The starting design was a nanobody modelled against the UPF0215 protein AF_1433 from Archaeoglobus fulgidus. All structures and binding changes described here were computational predictions, not observations.

Target sequence: MKKWRFLGIDDSFDDRKCCVVGCVTCGGYVEGFLYTEIDIDGLDATDKLISMVRRSKFREQIKCIFLPGITLGGFNLVDIQRVYRETKIPVVVVMRRKPDMEEFDSAMRNLENYELRRKIVEVAGEIHRIGDIYIQTAGLTPSEAEKLVKASLIKGNMPEPVRISHLVASAIIHGESRGKA

Starting nanobody: QGQLVESGGGLVQPGGSLRLSCADAGSTFRSAMVAWYRQAPGKERELVARIYARNRIWYADFVKGRFTISRDNAKSTLYLQMNSLKPEDTAMYYCAREKNINFYFEKYWGQGTRVTVSA

Backbone model:
């Protein structure tokens, strides 16, 4: 079996701060963590993720970056195409639930800089259903992404490094792990 | 997940005031958007007001400055101060805790509190 290194990213926040945790795995083994912070409902998630990855000792070894969505810190949206272009690492967004784009856009429309946020949603691209999950990709085809998602699974249907990042991020904010990625 | 419990509804004359409260026992109150919705008989539930995670507030157009939404994070409580009430405001009022997960809103509802505005 091929042992790829994956980076899984998730966030957690409360009214004080939004932490973003990255977890690097190889063959299911955790090799390390990355950390940054972003503004709740802000516009800095893309820049912060790119910076965190580019400074990392793992950056040239990561096969792909998994995200549980482009929505971090509430409505601080990740431009996954830009993350791919600026890190050279493919991005796979893995969502467990069917999107409700109408309700999401309605809520987002009430925030400042709506047109910029709407553009980031557009460039994230088509959502593909694979079994019980939905994906978006940057830098690889949906077929290639499916292979990597399957290789990343240990428990459930979310990439293991994302699941671990969720646990760590929620523990930092709440004092113990909560919810599911 | 905690429970949301609304209170403060009742019968009031046109022009009167009511203050609705919503106690949230959930541990995620600080990390959520919170909202008041209402539902008149035979109609769909509609958003009245919302406080975003970063405290930006949105009101539906029909509010026209008559209602004020607020929250107390220390007490995990959401409020709706309703002034200058009209018969059209008669509805069941629900508080909600909302969290967007990707393109999906996770919503947790209370049981509602009835507001009746009539002479």
């Amino acid at each position: 079996m091929k042992k790829w290194r994956f980076l899984g990213i998730d966030d957690s926040f409360d009214d004080r701060k939004c932490c973003v945790v990255g977890c690097v795995t190889c063959g299911g083994y955790v090799e390390g963590f990355l950390y940054t912070e972003i503004d709740i409902d802000g516009l800095d998630a893309t820049d912060k993720l790119i910076s965190m990855v580019r400074r990392s000792k793992f950056r040239e070894q990561i096969k792909c970056i998994f995200l549980p969505g482009i929505t971090l810190g509430g409505f601080n949206l990740v431009d996954i195409q830009r993350v791919y272009r600026e890190t050279k690492i493919p991005v796979v967004v893995v969502m467990r639930r069917k999107p409700d784009m109408e309700e999401f856009d309605s809520a987002m429309r009430n925030l400042e800089n709506y047109e910029l946020r709407r553009k980031i949603v557009e460039v994230a691209g088509e959502i593909h259903r694979i079994g019980d999950i939905y994906i978006q990709t940057a830098g690889l085809t949906p077929s290639e992404a499916e292979k990597l998602v399957k290789a990343s699974l240990i428990k459930g249907n979310m990439p293991e490094p994302v699941r671990i990042s969720h646990l760590v991020a929620s523990a930092i904010i709440h004092g113990e792990s909560r919810g599911k990625a | 997940q905690g429970q949301l419990v609304e209170s403060g509804g009742g019968l009031v004359q046109p022009g009167g005031s009511l203050r609705l409260s919503c106690a949230d026992a959930g541990s995620t109150f600080r990390s959520a958007m919170v909202a008041w919705y209402r539902q008149a008989p035979g109609k769909e539930r509609e958003l009245v007001a919302r406080i975003y995670a970063r405290n930006r507030i949105w009101y539906a157009d029909f509010v026209k400055g008559r209602f004020t939404i607020s929250r107390d994070n220390a007490k995990s409580t959401l409020y709706l101060q309703m002034n200058s009430l009209k018969p059209e405001d008669t509805a069941m009022y629900y508080c909600a805790r909302e969290k967007n997960i990707n393109f999906y809103f996770e919503k947790y509802w209370g049981q509602g509190t009835r507001v009746t505005v009539s002479a």

Numbering is sequential along each chain, and residues belong to the binder unless identified as the target's. In CDR1, Arg30 formed a salt bridge with target Asp15. In CDR2, Tyr52 lay against target Phe75, Ala107, Asn110 and Leu111. CDR3 placed Phe103 in a hydrophobic pocket that included target Ile70, Pro99, Met101 and Phe104, while Glu106 and Lys107 paired with target Arg97 and Glu103. Each candidate was built on and compared with the template, the best design up to that point.

## Candidate 1

With A53T, N100L and F103L, predicted binding was improved. Thr53 rested on target Phe13 and Ile40, which alanine had only grazed. Leu100 gave up asparagine's hydrogen bond to the backbone of target Gly74 but extended its packing to target Thr71 and Phe104. Leu103 stayed in the pocket, reaching less of it than phenylalanine. Added nonpolar contact may explain the gain, although no replacement was isolated. This candidate became the template.

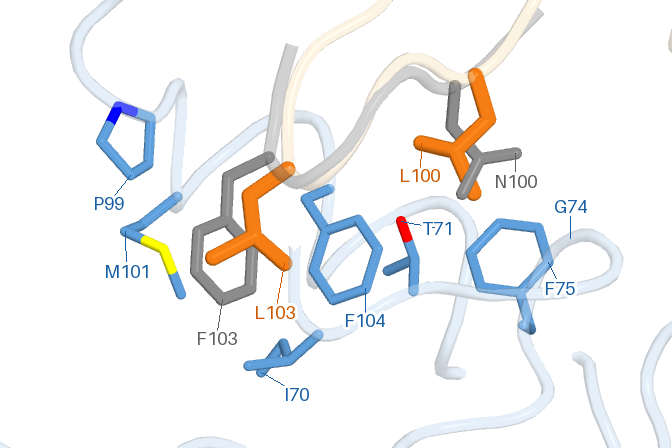
F103L and N100L near target Ile70, Phe75 and Phe104, with old side chains gray, new ones orange and target residues blue. Here and below, any dashes link polar atoms that lie close in one sampled model; only those that persist from model to model count as bonds in the text.

## Candidate 2

The combination of R50F, Y52T and I101H ranked far worse. Phe50 gained packing against target Ala107, and His101 remained peripheral. The short Thr52 lost tyrosine's broad packing and its hydrogen bond to the backbone of target Ala107, the likeliest cause of the drop.

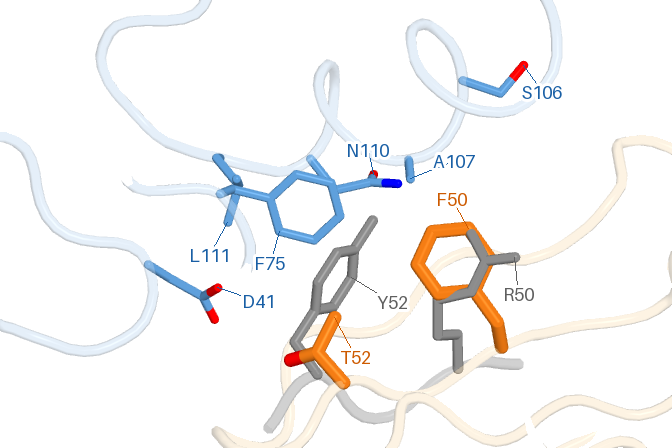
Y52T and R50F beside target Phe75, Ala107 and Asn110.

## Candidate 3

Y52L alone was predicted to be harmful. Leucine still met target Phe75 and Asn110 but lost target Ala107 and Leu111, along with the hydrogen bond. Hydrophobic character alone was apparently insufficient here.

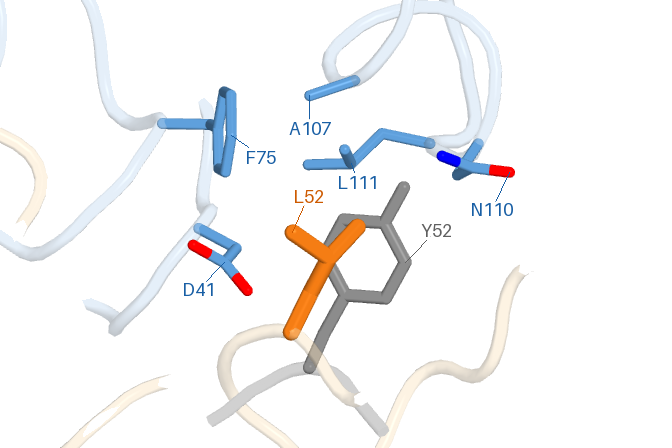
Y52L with target Phe75, Ala107, Asn110 and Leu111.

## Candidate 4

S31V, L100M and L103Y left predicted binding essentially unchanged, and the template was retained. Val31 traded a hydrogen bond to the backbone of target Phe13 for packing, and Met100 kept leucine's partners. Tyr103 reached further across the pocket and hydrogen-bonded to target Gln136. Losses elsewhere, including Arg30's backbone bond with target Asp15, may have offset that gain.

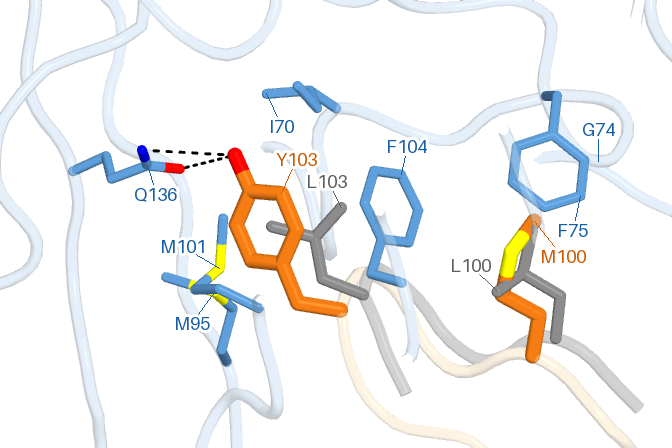
L103Y and L100M among target Phe75, Met95, Phe104 and Gln136.

## Candidate 5

Predicted binding was greatly reduced by R54T, W58N and L100K. Thr54 and Asn58 maintained contact with target Ile40 and Asn110, respectively. Lys100 formed hydrogen bonds to target Thr71 and Gly74, but brought a charge to where leucine had met target Phe75 and Phe104. The cost of burying that charge was a plausible explanation.

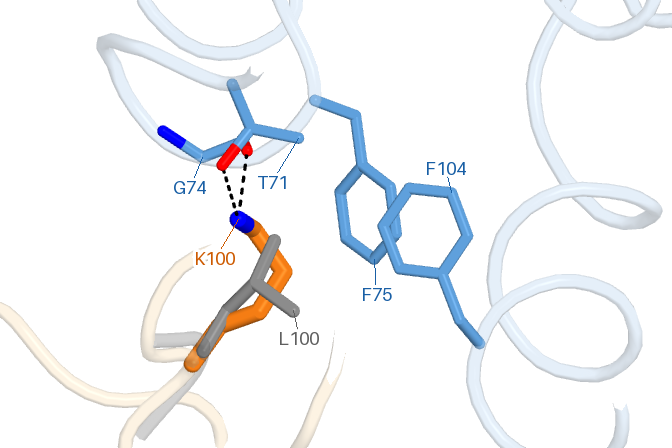
L100K beside target Thr71, Gly74, Phe75 and Phe104.

## Candidate 6

The single replacement Y52F ranked worse. The ring still lay against target Phe75, Asn110 and Leu111, but without a hydroxyl it could not bond to the backbone of target Ala107. This suggested that tyrosine's polar tip mattered.

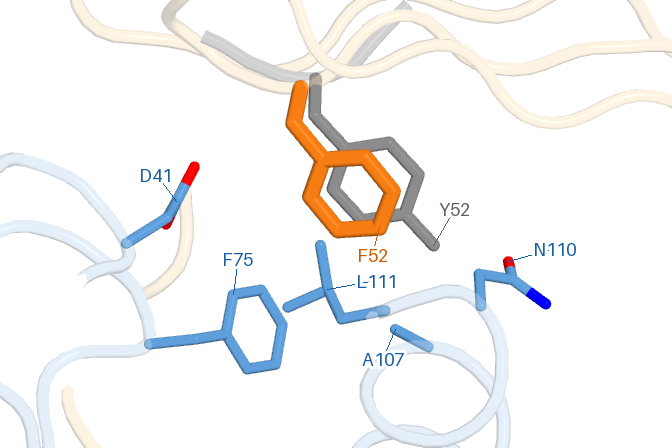
Y52F near target Phe75, Ala107 and Leu111.

## Candidate 7

Together, R54V, L103W and Y104D were predicted to be harmful. Val54 preserved contact with target Ile40, and Asp104 added a salt bridge to target Arg97. Trp103 touched more of the pocket than leucine but lost the backbone hydrogen bond with target Asp100. Its bulk may have displaced the loop.

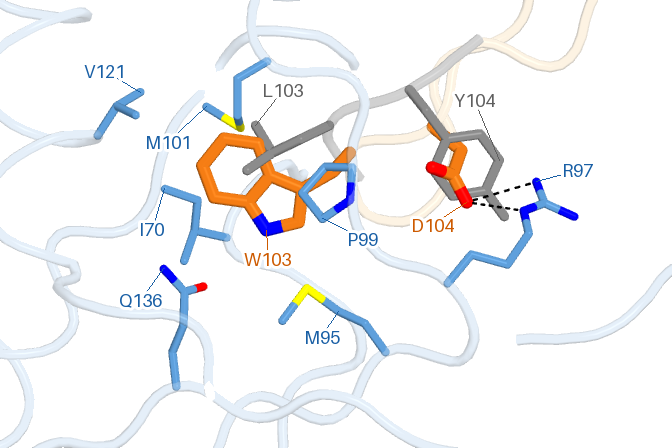
L103W and Y104D with target Ile70, Arg97, Pro99 and Met101.

## Candidate 8

I57T, I101V and L103M ranked slightly better, and all three entered the template. The backbone of Thr57 gained a hydrogen bond to target Asn110, while Val101, like isoleucine, only skimmed target Thr71. The longer, flexible Met103 kept leucine's contacts and also reached target Val121. The small gain could not be assigned to one replacement.

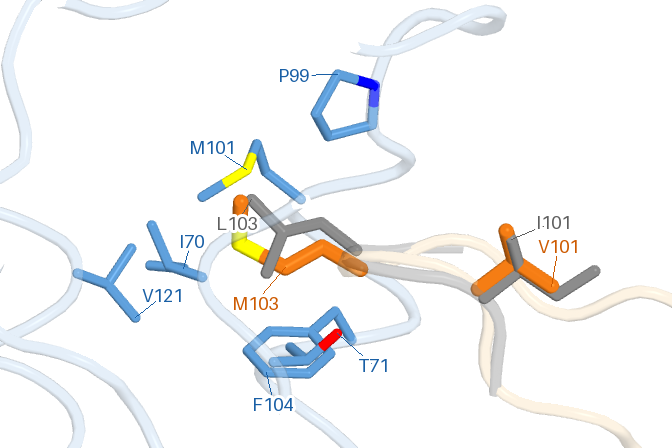
L103M and I101V near target Thr71, Phe104 and Val121.

## Candidate 9

The reversion M103L was predicted to be harmless, but was not adopted. Leucine now made the same contacts as methionine, including target Val121. The two appeared interchangeable, so methionine alone was unlikely to explain the preceding gain.

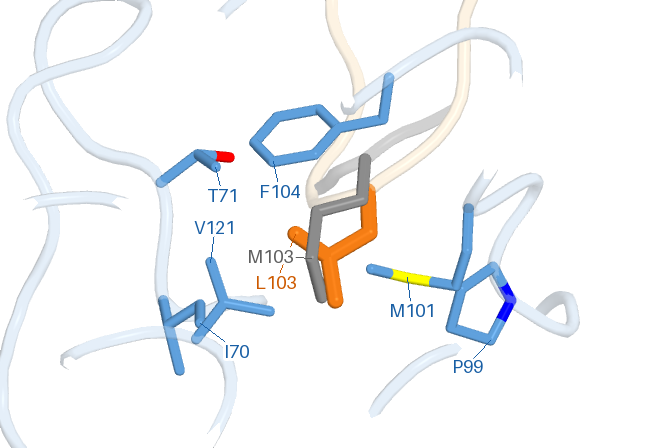
M103L among target Ile70, Met101, Phe104 and Val121.

## Candidate 10

With R30S, R56T and F105I, the candidate ranked about level with the template, which was kept. Removing the arginines cost the salt bridges to target Asp15 and Glu112. Ile105 stayed against target Glu103 but lost target Ala107. The salt bridges may have contributed little, as often happens when water competes for surface charges.

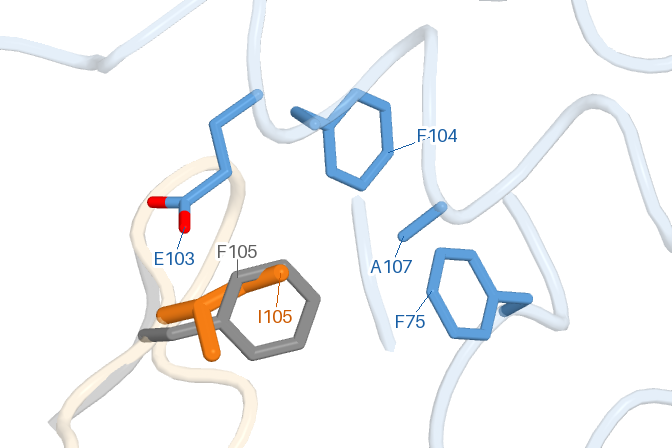
F105I beside target Phe75, Glu103 and Ala107.

## Candidate 11

R30N, L100W and M103T reduced predicted binding. Asn30 retained the backbone bond with target Asp15 but not the salt bridge. Trp100 lost leucine's contacts with target Gly74 and Phe75, and the small, polar Thr103 no longer reached target Ile70, Met101, Phe104 or Val121. Poorer hydrophobic packing by CDR3 was the probable cause.

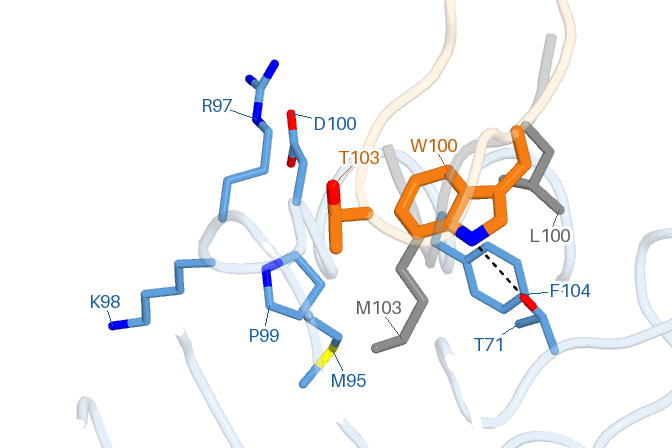
M103T and L100W near target Thr71, Pro99 and Phe104, with the old binder superimposed on the new pose.

## Candidate 12

R30H made no appreciable difference to predicted binding and was not carried forward. Histidine still touched target Asp15, without arginine's salt bridge or backbone hydrogen bond. Those bonds therefore appeared dispensable.

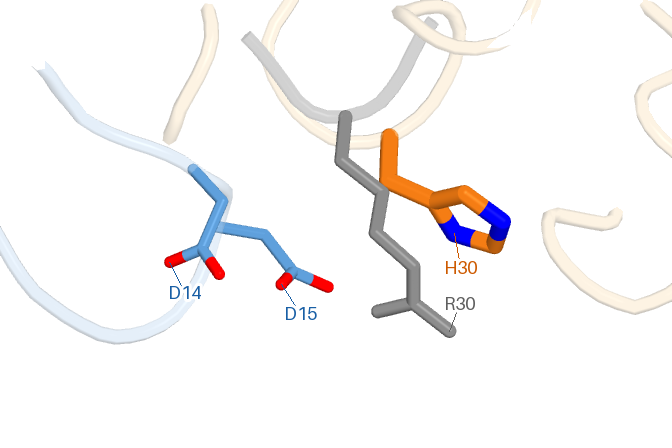
R30H beside target Asp14 and Asp15.

## Candidate 13

R50D, L100Y and M103W were predicted to be very harmful. The binder could not be placed reliably on the target, so contacts could not explain the result. Two larger aromatics might have crowded the sites around target Phe104, and Asp50 might have repelled target Glu103.

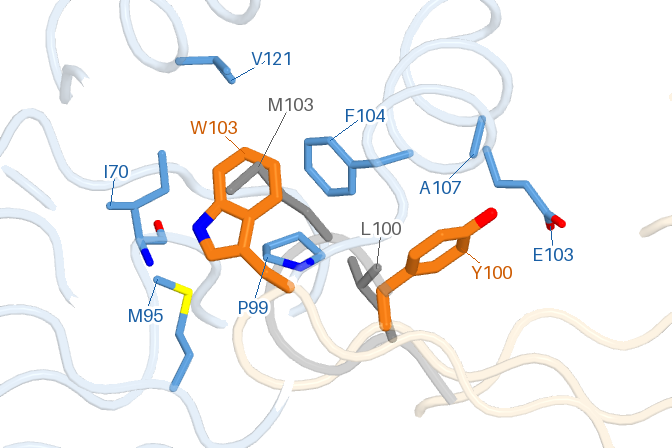
M103W and L100Y with target Ile70, Glu103 and Phe104.

## Candidate 14

Y52F, made this time on the updated template, again ranked worse. Phenylalanine packed against target Phe75, Ala107, Asn110 and Leu111, yet the hydrogen bond to target Ala107 was absent. Nearby, Arg56 and Thr57 lost their bonds to target Asn110. Ring packing apparently did not compensate for these polar losses.

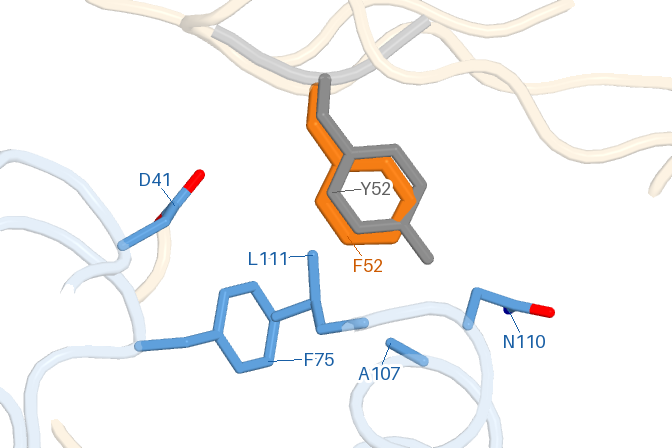
Y52F with target Phe75, Ala107 and Asn110.

## Candidate 15

When Y52F was combined with N102G and F105I, predicted binding was roughly unchanged, and the template stood. Phe52 again lacked the bond to target Ala107, and Ile105 lost contact with that residue. Gly102 shed asparagine's side-chain contacts but kept its backbone bond to target Thr71. Since Y52F alone had ranked worse, one or both accompanying replacements presumably compensated.

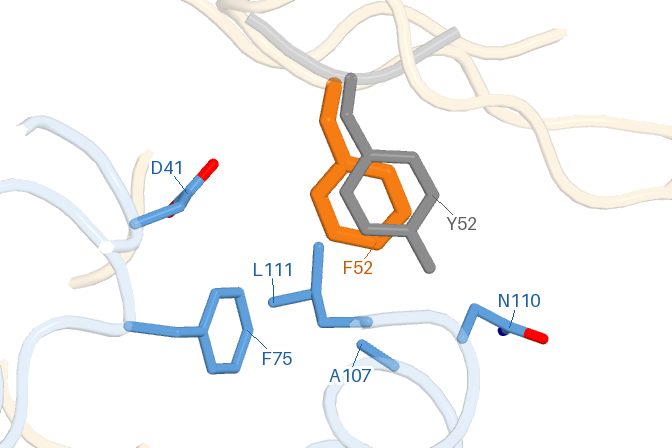
Y52F beside target Ala107, Asn110 and Leu111.

## Candidate 16

On its own, N102G was predicted to be slightly helpful, and it joined the template. Glycine gave up packing on target Gly69 and Met95 and a hydrogen bond to target Ile70, retaining the backbone bond to target Thr71. Val101 now met target Arg96 and Arg97, and Phe105 met target Phe75, although Met103 lost target Ile70 and Val121. Glycine's conformational freedom may have let the loop settle more favorably.

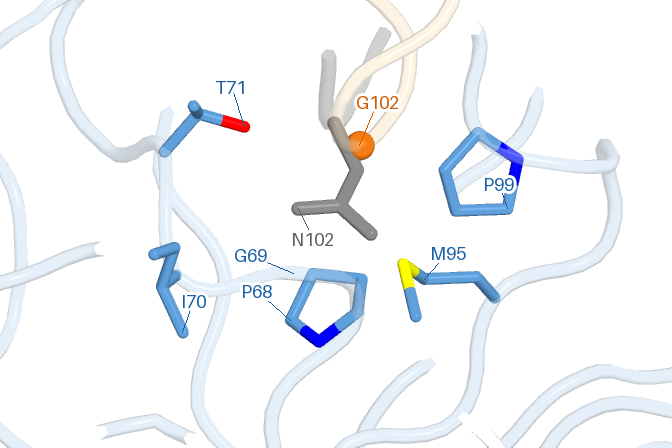
N102G near target Gly69, Ile70, Thr71 and Met95.

## Candidate 17

Predicted binding was reduced by Y52F, T57Y and V101W. Neither threonine nor tyrosine at position 57 held a stable contact with the target. Trp101 touched target Arg97 but lost target Arg96. Phe52 once more lacked the bond to target Ala107, which probably contributed to the decline.

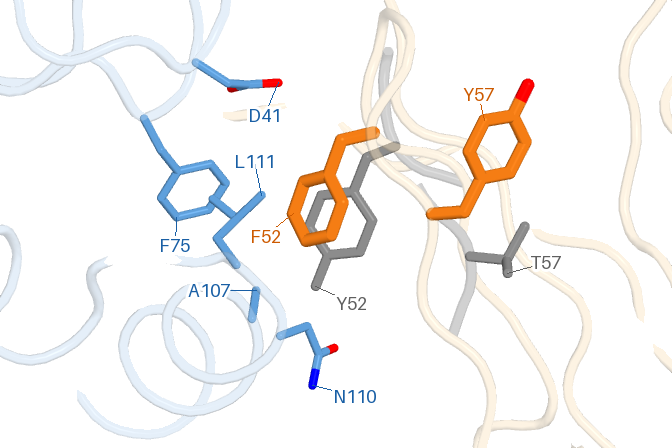
Y52F and T57Y with target Phe75, Ala107 and Asn110.

## Final design

Candidate 16 was the best overall and ranked far better than the starting design. It carried A53T, I57T, N100L, I101V, N102G and F103M, and its interface was predicted with confidence.

Final sequence: QGQLVESGGGLVQPGGSLRLSCADAGSTFRSAMVAWYRQAPGKERELVARIYTRNRTWYADFVKGRFTISRDNAKSTLYLQMNSLKPEDTAMYYCAREKLVGMYFEKYWGQGTRVTVSA

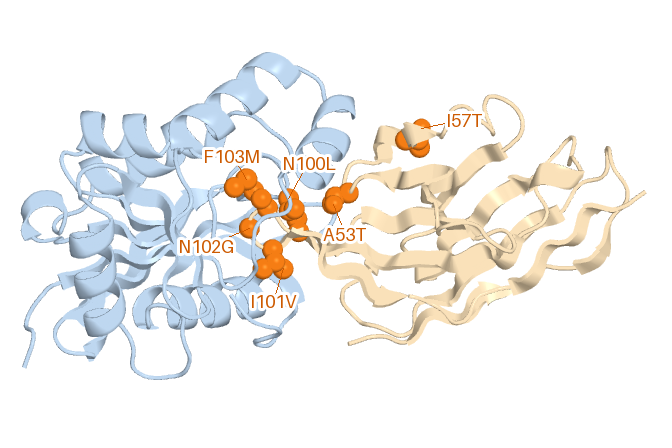
The final complex, with the target pale blue, the binder pale orange and side chains that differ from the start as orange spheres.

## What the predictions favored

The predictions favored an interface carried by binder positions 52, 100 and 103. The clearest preference was for tyrosine at 52, which combined ring packing on target Phe75, Asn110 and Leu111 with a hydrogen bond to the backbone of target Ala107. Positions 100 and 103 suited medium-sized hydrophobic side chains, leucine or methionine, around target Phe104, with the backbone of 103 bonded to target Asp100. Tyrosine was also tolerated at 103 in one combination. Glycine was slightly preferred to asparagine at 102, whereas the salt bridges from positions 30 and 56 appeared optional.

The predictions argued against replacing Tyr52, even with phenylalanine. They also disfavored lysine or large aromatics at 100, and tryptophan or threonine at 103, although these were assessed only alongside other replacements.